Substitutions in an antibody Fv modelled against a spirochaete HPt domain

The target is an HPt (histidine phosphotransfer) domain-containing protein from Spirochaetota, and the sequence used may represent just one domain. The site is almost entirely helical and rich in charged residues.

Target sequence: MEHFDKIALIKRVKNNDSLLSKLIEIAKEDIPEDIKTLEIQFKNAEYSKMKETAHSIKGTGLNMSFDYLAEIALELEKINETEYNSIPELITSLKNEFALLLKEL

Starting Fv: VH: EVQLVESGGGLVQPGGSLRLSCAASGFTVRSRYIHWVRQAPGKGLEWVGLIYPKFNQIIYDPKFQDRATISADNSKNTAYLQMNSLRAEDTAVYYCARQASGSLRYWGQGTLVTVSS VL: DIQMTQSPSSLSASVGDRVTITCRASRDINDYLNWYQQKPGKAPKVLIYYADKLQEGVPSRFSGSGSGTDYTLTISSLQPEDFATYYCLQMYDNVLTFGQGTKVEIK

A model of the two together, with the target as the first chain:
């Protein structure tokens, strides 16, 4: 599957090209800012806040039909304390997923 | 016990192709970053690319983008590096490595590719 | 790509010496910096991750420091088994890059 399901997003906005373009530009600004925020929260061991930021990234991903991004964010949101050693890999996955999405947008 | 074993190296002619395998055990390739790194004789380490099969993430160093294909077969728990249009400067030991905790934590033994007439 | 400039390219030192190796990134890599040791005929081994975190099983004479674009590996008291080549790796960018390596020779 491609990283961006453009057809699904076009259906979600009912073929409104102006809305589509606006949503894409907002996501291009918001997602990297949220990833930066999440990284800082992880560095500071602020795990509850990190999960709230992951929830926000998941919401953006679902709204934009960025299914892989949303799934990665969900894993961060629901991560339990015994799995905190995998947080760096999930952060890597968010950053790589966004870079791949940019190439398809 | 985490293990990675590269195979498929050997002697190839310039212009040829080769497919390297990275067979993994002790973890599932589908849900991990697998990296390919090479080292020409007497030279430094050079990152080739990565795969994360679960999310179809495949990223290459741009210098290899046109001639390399990284893939995985989850049923065989194996990652692959296909190299085409091989040149003498592609002679190297090729390693696969698994990412963990923000580093390339686990490495295979490497497989030697020699590109020679 | 983020360029990693590692220095020196090689050095000679005596057992017991304090050894310092530096990496400079072409832009801020936010502490996503690893240090690796490689001995001849062997795969690399991670010593330090996330700039200053010591990998389990690595002797405490190894330490990492730095931030932003400038990072340092220090060996506080060089031992005979530390004869090796050392590499930095940035993992901030989606395209990873190694420094060119520092060969450490014991006098």
């Amino acid at each position: 599957m491609e990283h961006f399901d453009k057809i699904a997003l076009i259906k979600r906005v009912k073929n409104n090209d102006s809305l589509l373009s606006k949503l894409i530009e907002i996501a291009k600004e918001d997602i990297p800012e949220d990833i930066k925020t999440l990284e800082i929260q992880f560095k500071n061991a602020e795990y509850s806040k990190m999960k709230e930021t992951a929830h926000s990234i998941k919401g953006t991903g679902l709204n934009m039909s960025f299914d892989y991004l949303a799934e990665i964010a969900l894993e961060l949101e629901k991560i339990n304390e015994t799995e905190y050693n995998s947080i760096p890999e999930l952060i890597t996955s968010l950053k790589n997923e966004f870079a791949l999405l940019l190439k398809e947008l | 016990e985490v293990q990675l074993v590269e195979s498929g190296g050997g002697l190839v002619q310039p212009g040829g192709s080769l497919r390297l395998s990275c067979a993994a055990s002790g973890f599932t390739v589908r849900s991990r970053y697998i990296h390919w790194v090479r080292q020409a004789p007497g030279k430094g380490l050079e990152w080739v690319g990565l795969i994360y099969p679960k999310f179809n993430q495949i990223i290459y160093d741009p210098k290899f983008q046109d001639r390399a294909t990284i893939s995985a077969d989850n049923s065989k728990n194996t990652a692959y590096l296909q190299m085409n249009s091989l040149r003498a400067e592609d002679t190297a030991v090729y390693y696969c490595a698994r990412q963990a905790s923000g580093s390339l934590r686990y490495w295979g033994q490497g497989t030697l590719v020699t590109v020679s007439s | 790509d983020i360029q990693m400039t590692q220095s020196p390219s090689s050095l000679s030192a005596s057992v017991g010496d304090r050894v310092t190796i530096t990496c400079r990134a072409s832009r801020d890599i936010n502490d996503y910096l690893n240090w690796y040791q490689q001995k001849p005929g062997k795969a690399p081994k991670v010593l330090i991750y996330y700039a200053d975190k010591l990998q389990e099983g690595v002797p405490s004479r190894f330490s990492g420091s730095g931030s932003g674009t400038d990072y340092t590996l220090t060996i506080s008291s060089l031992q005979p088994e530390d004869f090796a080549t050392y590499y930095c790796l940035q993992m901030y960018d989606n395209v990873l890059t190694f420094g060119q390596g520092t060969k450490v020779e014991i006098k």

The site comprises E39 and K43, a patch from Y68 to E75, a helical face from N85 to K103, and the loop residue H3. Binder residues are marked HC (heavy chain) or LC (light chain) and numbered sequentially along each chain; unmarked residues are the target's. All structures and outcomes are computed predictions, not measurements. Each step modifies the template, the best design so far, and is compared with it.

1. HC F55Y alters a CDR-H2 ring resting on Y68, E71 and I72, while HC Q99R replaces a CDR-H3 amide hydrogen-bonded to E89 and T92. The pair comes out behind in the prediction and is dropped. HC Y55 adds a hydrogen bond to E75 and HC R99 a salt bridge to E89, but HC Q57 loses bonds to the S93 and E97 side chains. The larger residues may displace their neighbours.

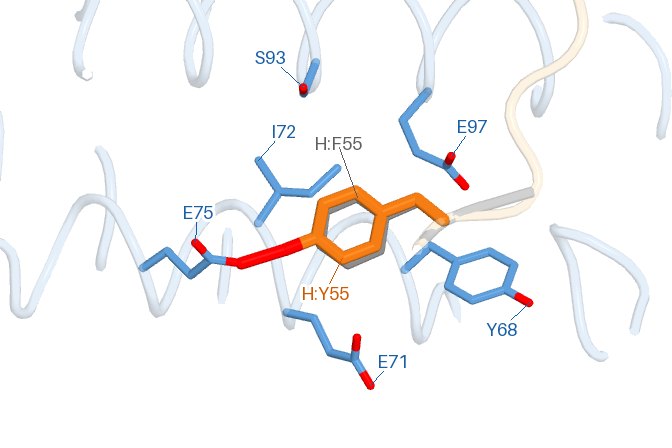
HC F55Y near Y68, E71, I72 and E75, with the old side chain gray, the new one orange and target residues blue. The close-ups each come from a single predicted structure, whose polar contacts are dashed; only those that persist from model to model count as bonds in the text.

2. HC K54N removes the CDR-H2 lysine that forms a salt bridge with E75. Computed binding goes down sharply, and the template stands. No reliable pose emerges, plausibly because asparagine has neither the charge nor the reach to pair with this glutamate.

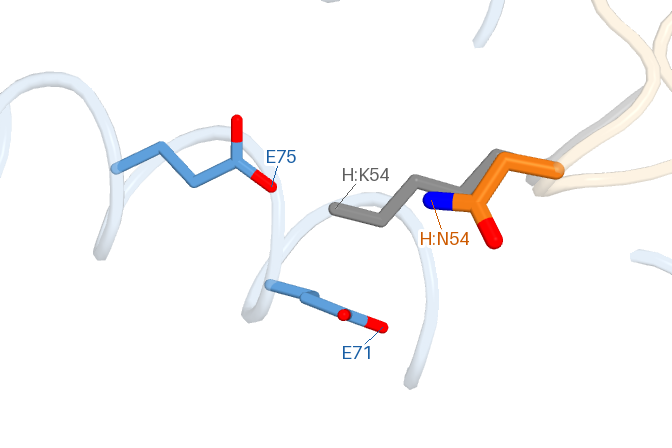
HC K54N, overlaid on the template's pose, near E71 and E75.

3. HC G102R adds a side chain where the CDR-H3 backbone bonds to E89; LC Y32S removes a CDR-L1 tyrosine that lies against E39 and hydrogen-bonds to it. The variant scores far below the template and is discarded. Its placement is uncertain, and either crowding by arginine or loss of the ring could be responsible.

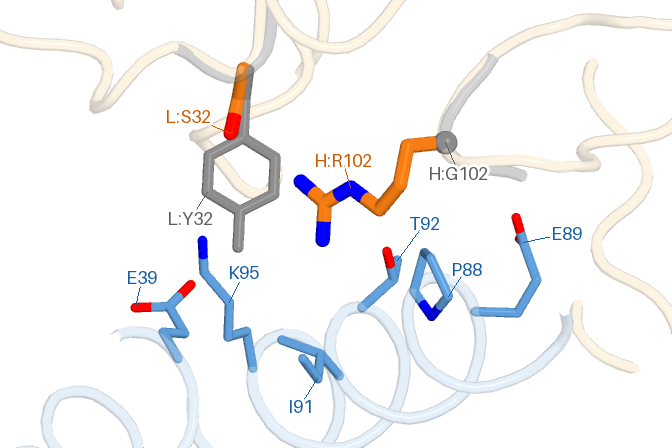
HC G102R and LC Y32S, overlaid on the template's pose, near E39, E89 and T92.

4. LC D31A truncates the CDR-L1 aspartate paired with K43. This is predicted to be strongly deleterious and is not kept. The complex has no dependable pose, suggesting that this salt bridge helps anchor the light chain.

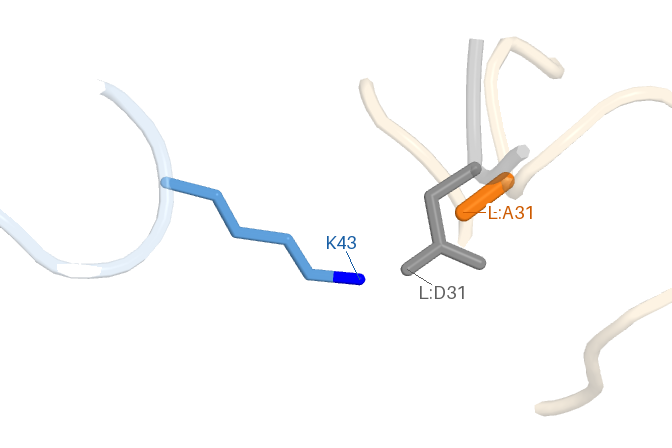
LC D31A beside K43.

5. LC Y32F deletes the hydroxyl bonded to E39, and LC N94L replaces a CDR-L3 amide bonded to N96 and the K95 backbone. Together they are expected to hurt badly, so neither is retained. The binding mode becomes unclear. Both remove hydrogen-bonding groups facing polar partners, though their effects cannot be separated.

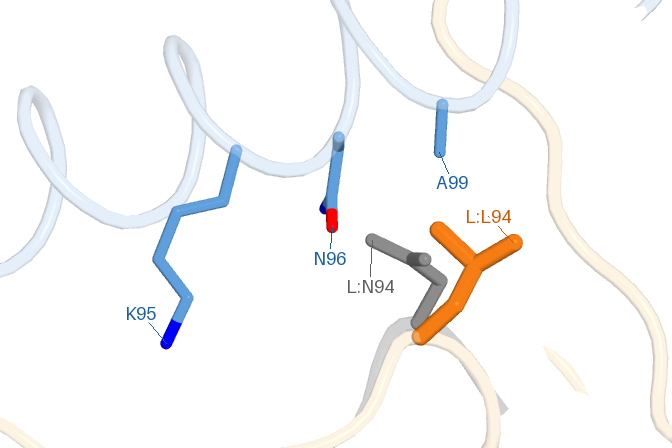
LC N94L near K95, N96 and A99.

6. HC K54N again removes the bridge to E75, now alongside HC A100K, at a CDR-H3 position that only grazes E89. The design comes out far behind in the prediction and is set aside. It cannot be placed reliably; a lysine elsewhere apparently does not compensate for the one lost.

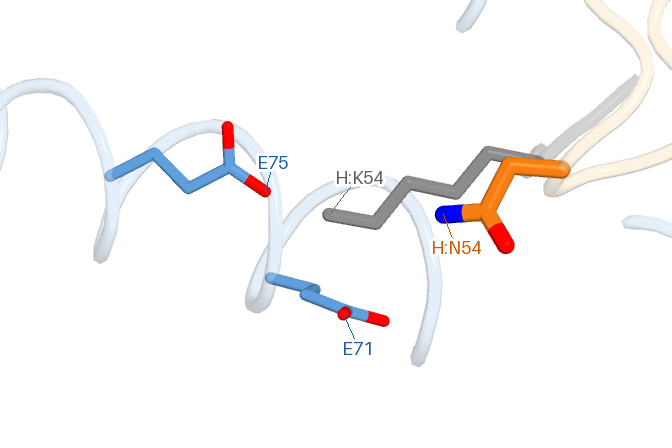
HC K54N, superposed on the template's pose, beside E71 and E75.

7. HC Y33D replaces a CDR-H1 tyrosine that covers T92 and S93 and hydrogen-bonds to S93 and N96. It is paired with HC I58L, at the margin of L100. Computed binding drops steeply, and both are rejected. No trustworthy pose results. A carboxylate near E89 may be repelled, but neither substitution is tested alone.

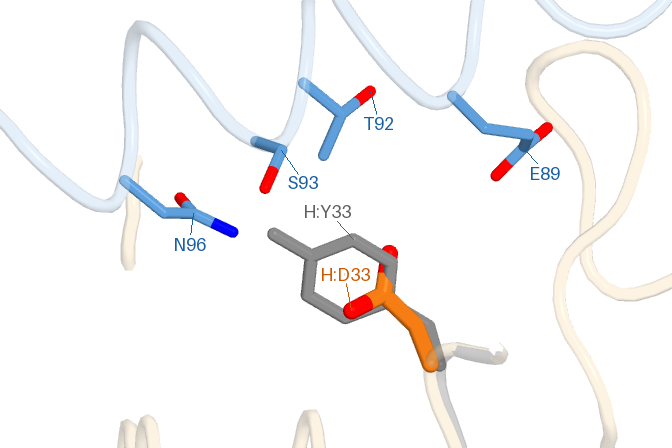
HC Y33D, overlaid on the template's pose, near E89, T92, S93 and N96.

8. HC Y33A strips away the same ring and its contacts with T92, S93 and N96. The change is predicted to be neutral, and the template is unchanged. Alanine makes no persistent contact, but HC Y52 settles against S93, and HC F55 trades Y68 for E75 and L90. This rearrangement may offset the loss.

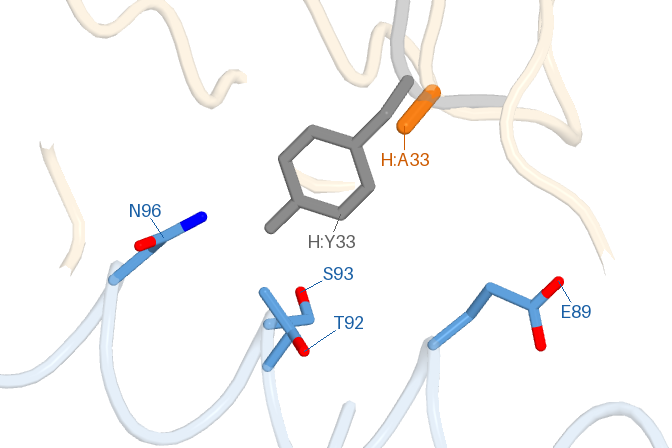
HC Y33A near T92, S93 and N96.

9. In CDR-H2, HC Y52I replaces a tyrosine that just brushes S93, and HC F55G removes the ring lying on Y68, E71 and I72. The combination scores far below the template and goes no further. The pose is unresolved. Leaving that patch uncovered is a plausible cause, although the isoleucine may contribute.

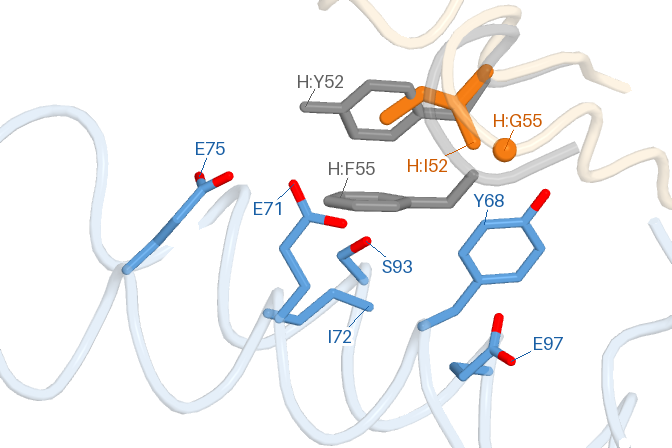
HC F55G and HC Y52I, overlaid on the template's pose, near Y68, E71, I72 and S93.

10. HC Y33F removes the hydroxyl of the tyrosine bonded to S93 and N96; HC Q57P replaces a CDR-H2 glutamine that bonds to S93 and E97 and touches L100. The pair is expected to hurt greatly and is abandoned. No convincing complex is modelled. Proline cannot donate hydrogen bonds and may distort the loop, but its share is unknown.

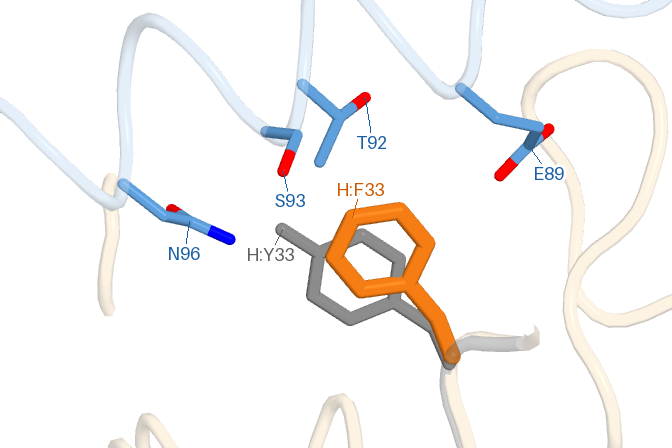
HC Y33F, superposed on the template's pose, near T92, S93 and N96.

11. HC I59Q makes polar a CDR-H2 side chain that rests against N96. Computed binding goes down markedly, so isoleucine stays. The variant lacks a reliable pose, which suggests that compact nonpolar packing suits this spot better than a flexible amide.

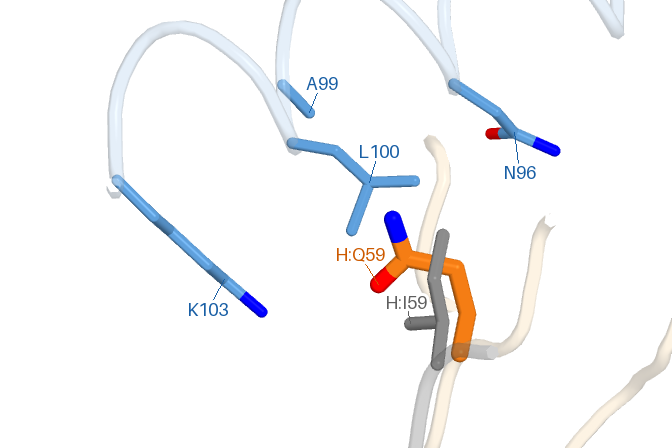
HC I59Q near N96, A99, L100 and K103.

12. HC Y33H puts a smaller ring in place of the tyrosine contacting T92, S93 and N96, and HC S101T adds a methyl where the CDR-H3 backbone bonds to E89. The design comes out far ahead in the prediction and becomes the template. HC H33 hydrogen-bonds to E89 and lies against E89, T92 and S93, while HC Y52 and HC Q57 also pack against S93. HC T101 only skims N85 and P88, and LC N30 loses its bond to K43. A compact polar ring may let the heavy chain sit closer, though the gain belongs to the pair.

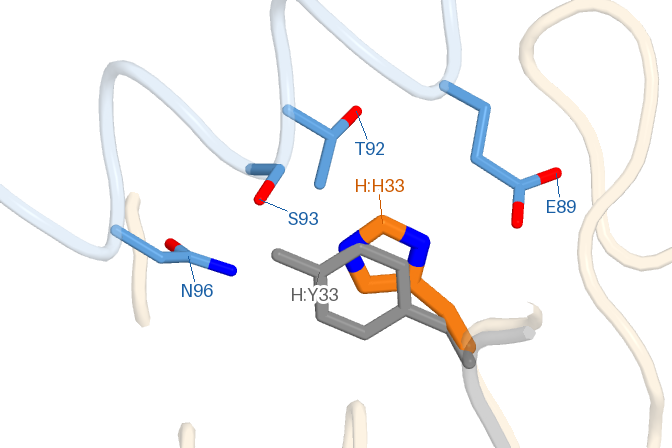
HC Y33H near E89, T92, S93 and N96.

13. HC I58K introduces a charge at a CDR-H2 position that scarcely reaches L100. The variant scores level with the template and is not adopted. Lysine is just as peripheral, which probably explains the tolerance.

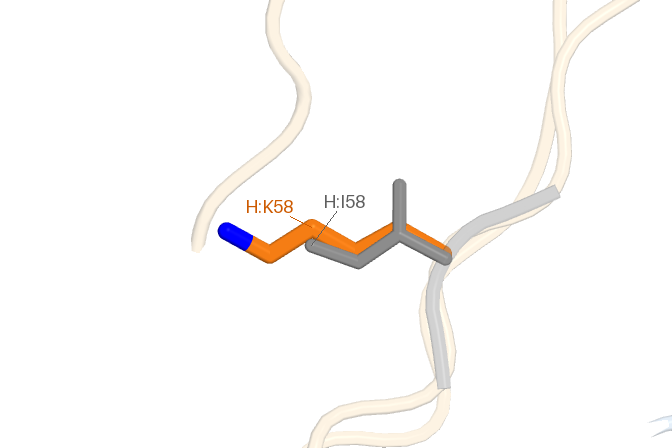
HC I58K, with no target residue close enough to be drawn.

14. HC H33N removes the ring against E89, T92 and S93, while HC Q57H replaces the amide bonded to S93 and E97. The pair is predicted to be deleterious, and the template holds. HC N33 still bonds to E89 but loses the packing; HC H57 bonds to E97 but no longer to S93. HC Y52 also leaves S93, so a looser hold around that serine may be the cost.

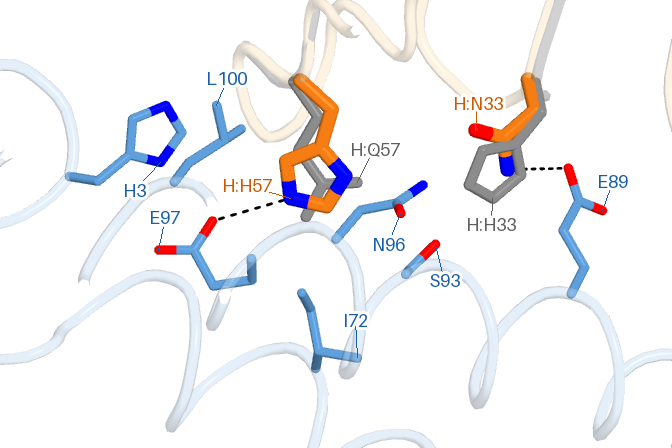
HC Q57H and HC H33N near E89, S93, N96, E97 and L100.

15. HC N56G removes the side chain of a CDR-H2 residue that now contacts the target only through a backbone bond to H3. Computed binding goes up, and this design becomes the template. The bond survives, and the HC T101 and HC G102 backbones gain bonds to E89. HC H33 switches its hydrogen bond from E89 to S93, no longer packing on the latter. Glycine's flexibility may ease the turn and let neighbouring loops settle.

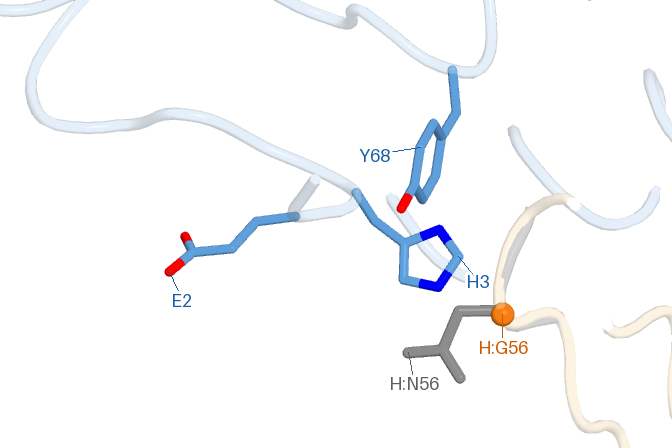
HC N56G near E2, H3 and Y68.

16. HC H33F replaces the histidine that bonds to S93 and rests on E89 and T92; HC A100S adds a hydroxyl at the fringe of E89. The result scores far below the template and is discarded. HC F33 covers E89, T92 and S93 without hydrogen bonding, and HC S100 stays marginal. A nonpolar ring may suit this polar face poorly, though the serine cannot be excluded.

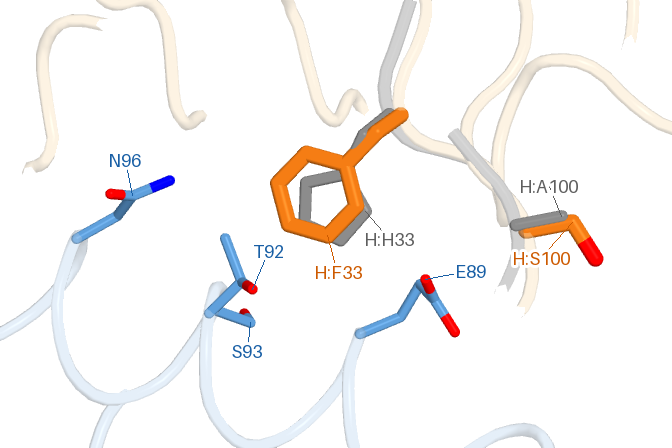
HC H33F and HC A100S near E89, T92, S93 and N96.

17. LC N94T shortens the residue that bonds to N96 and the K95 backbone and touches A99. It is predicted to be strongly deleterious and is not carried forward. Threonine packs against N96 and A99 but makes neither bond, and HC Q99 loses hold of E89. The amide's reach and geometry appear to matter.

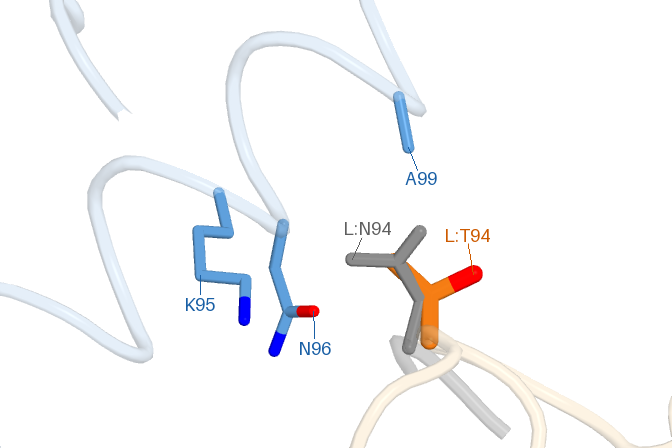
LC N94T near K95, N96 and A99.

The best design overall is that of step 15, carrying HC Y33H, HC N56G and HC S101T. It scores far above the starting Fv, with a confidently predicted interface.

Final Fv: VH: EVQLVESGGGLVQPGGSLRLSCAASGFTVRSRHIHWVRQAPGKGLEWVGLIYPKFGQIIYDPKFQDRATISADNSKNTAYLQMNSLRAEDTAVYYCARQATGSLRYWGQGTLVTVSS VL: DIQMTQSPSSLSASVGDRVTITCRASRDINDYLNWYQQKPGKAPKVLIYYADKLQEGVPSRFSGSGSGTDYTLTISSLQPEDFATYYCLQMYDNVLTFGQGTKVEIK

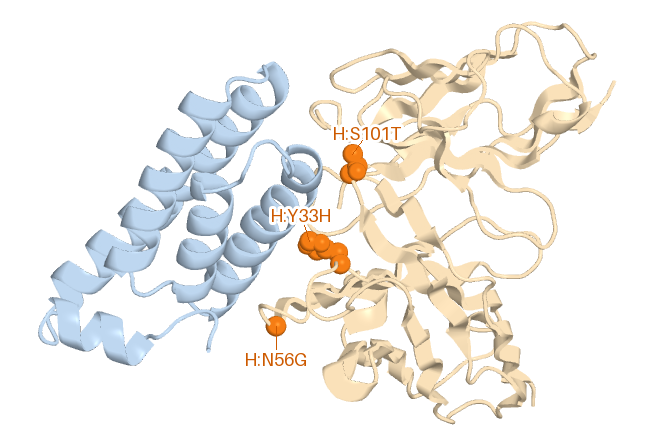
The final complex, with the target pale blue, the binder pale orange and side chains that differ from the start as orange spheres.

The predictions favor a binder that meets the E89–L100 helical face with well-placed hydrogen bonds and holds a salt bridge on either flank. Single substitutions give the clearest support: a positive HC K54 for E75, a negative LC D31 for K43, an amide at LC N94 for K95 and N96, nonpolar HC I59 against N96 and L100, and glycine at HC 56. Paired substitutions suggest, less firmly, histidine at HC 33 with threonine at HC 101, aromatic rings at HC F55 and LC Y32, glutamines at HC 57 and HC 99, and glycine at HC 102. HC 58 tolerates lysine without benefit. The changes to avoid are neutralizing either salt bridge, shortening the LC 94 amide or making HC 59 polar; added bulk in CDR-H3 and phenylalanine or aspartate at HC 33 also appear only in designs predicted to bind less well.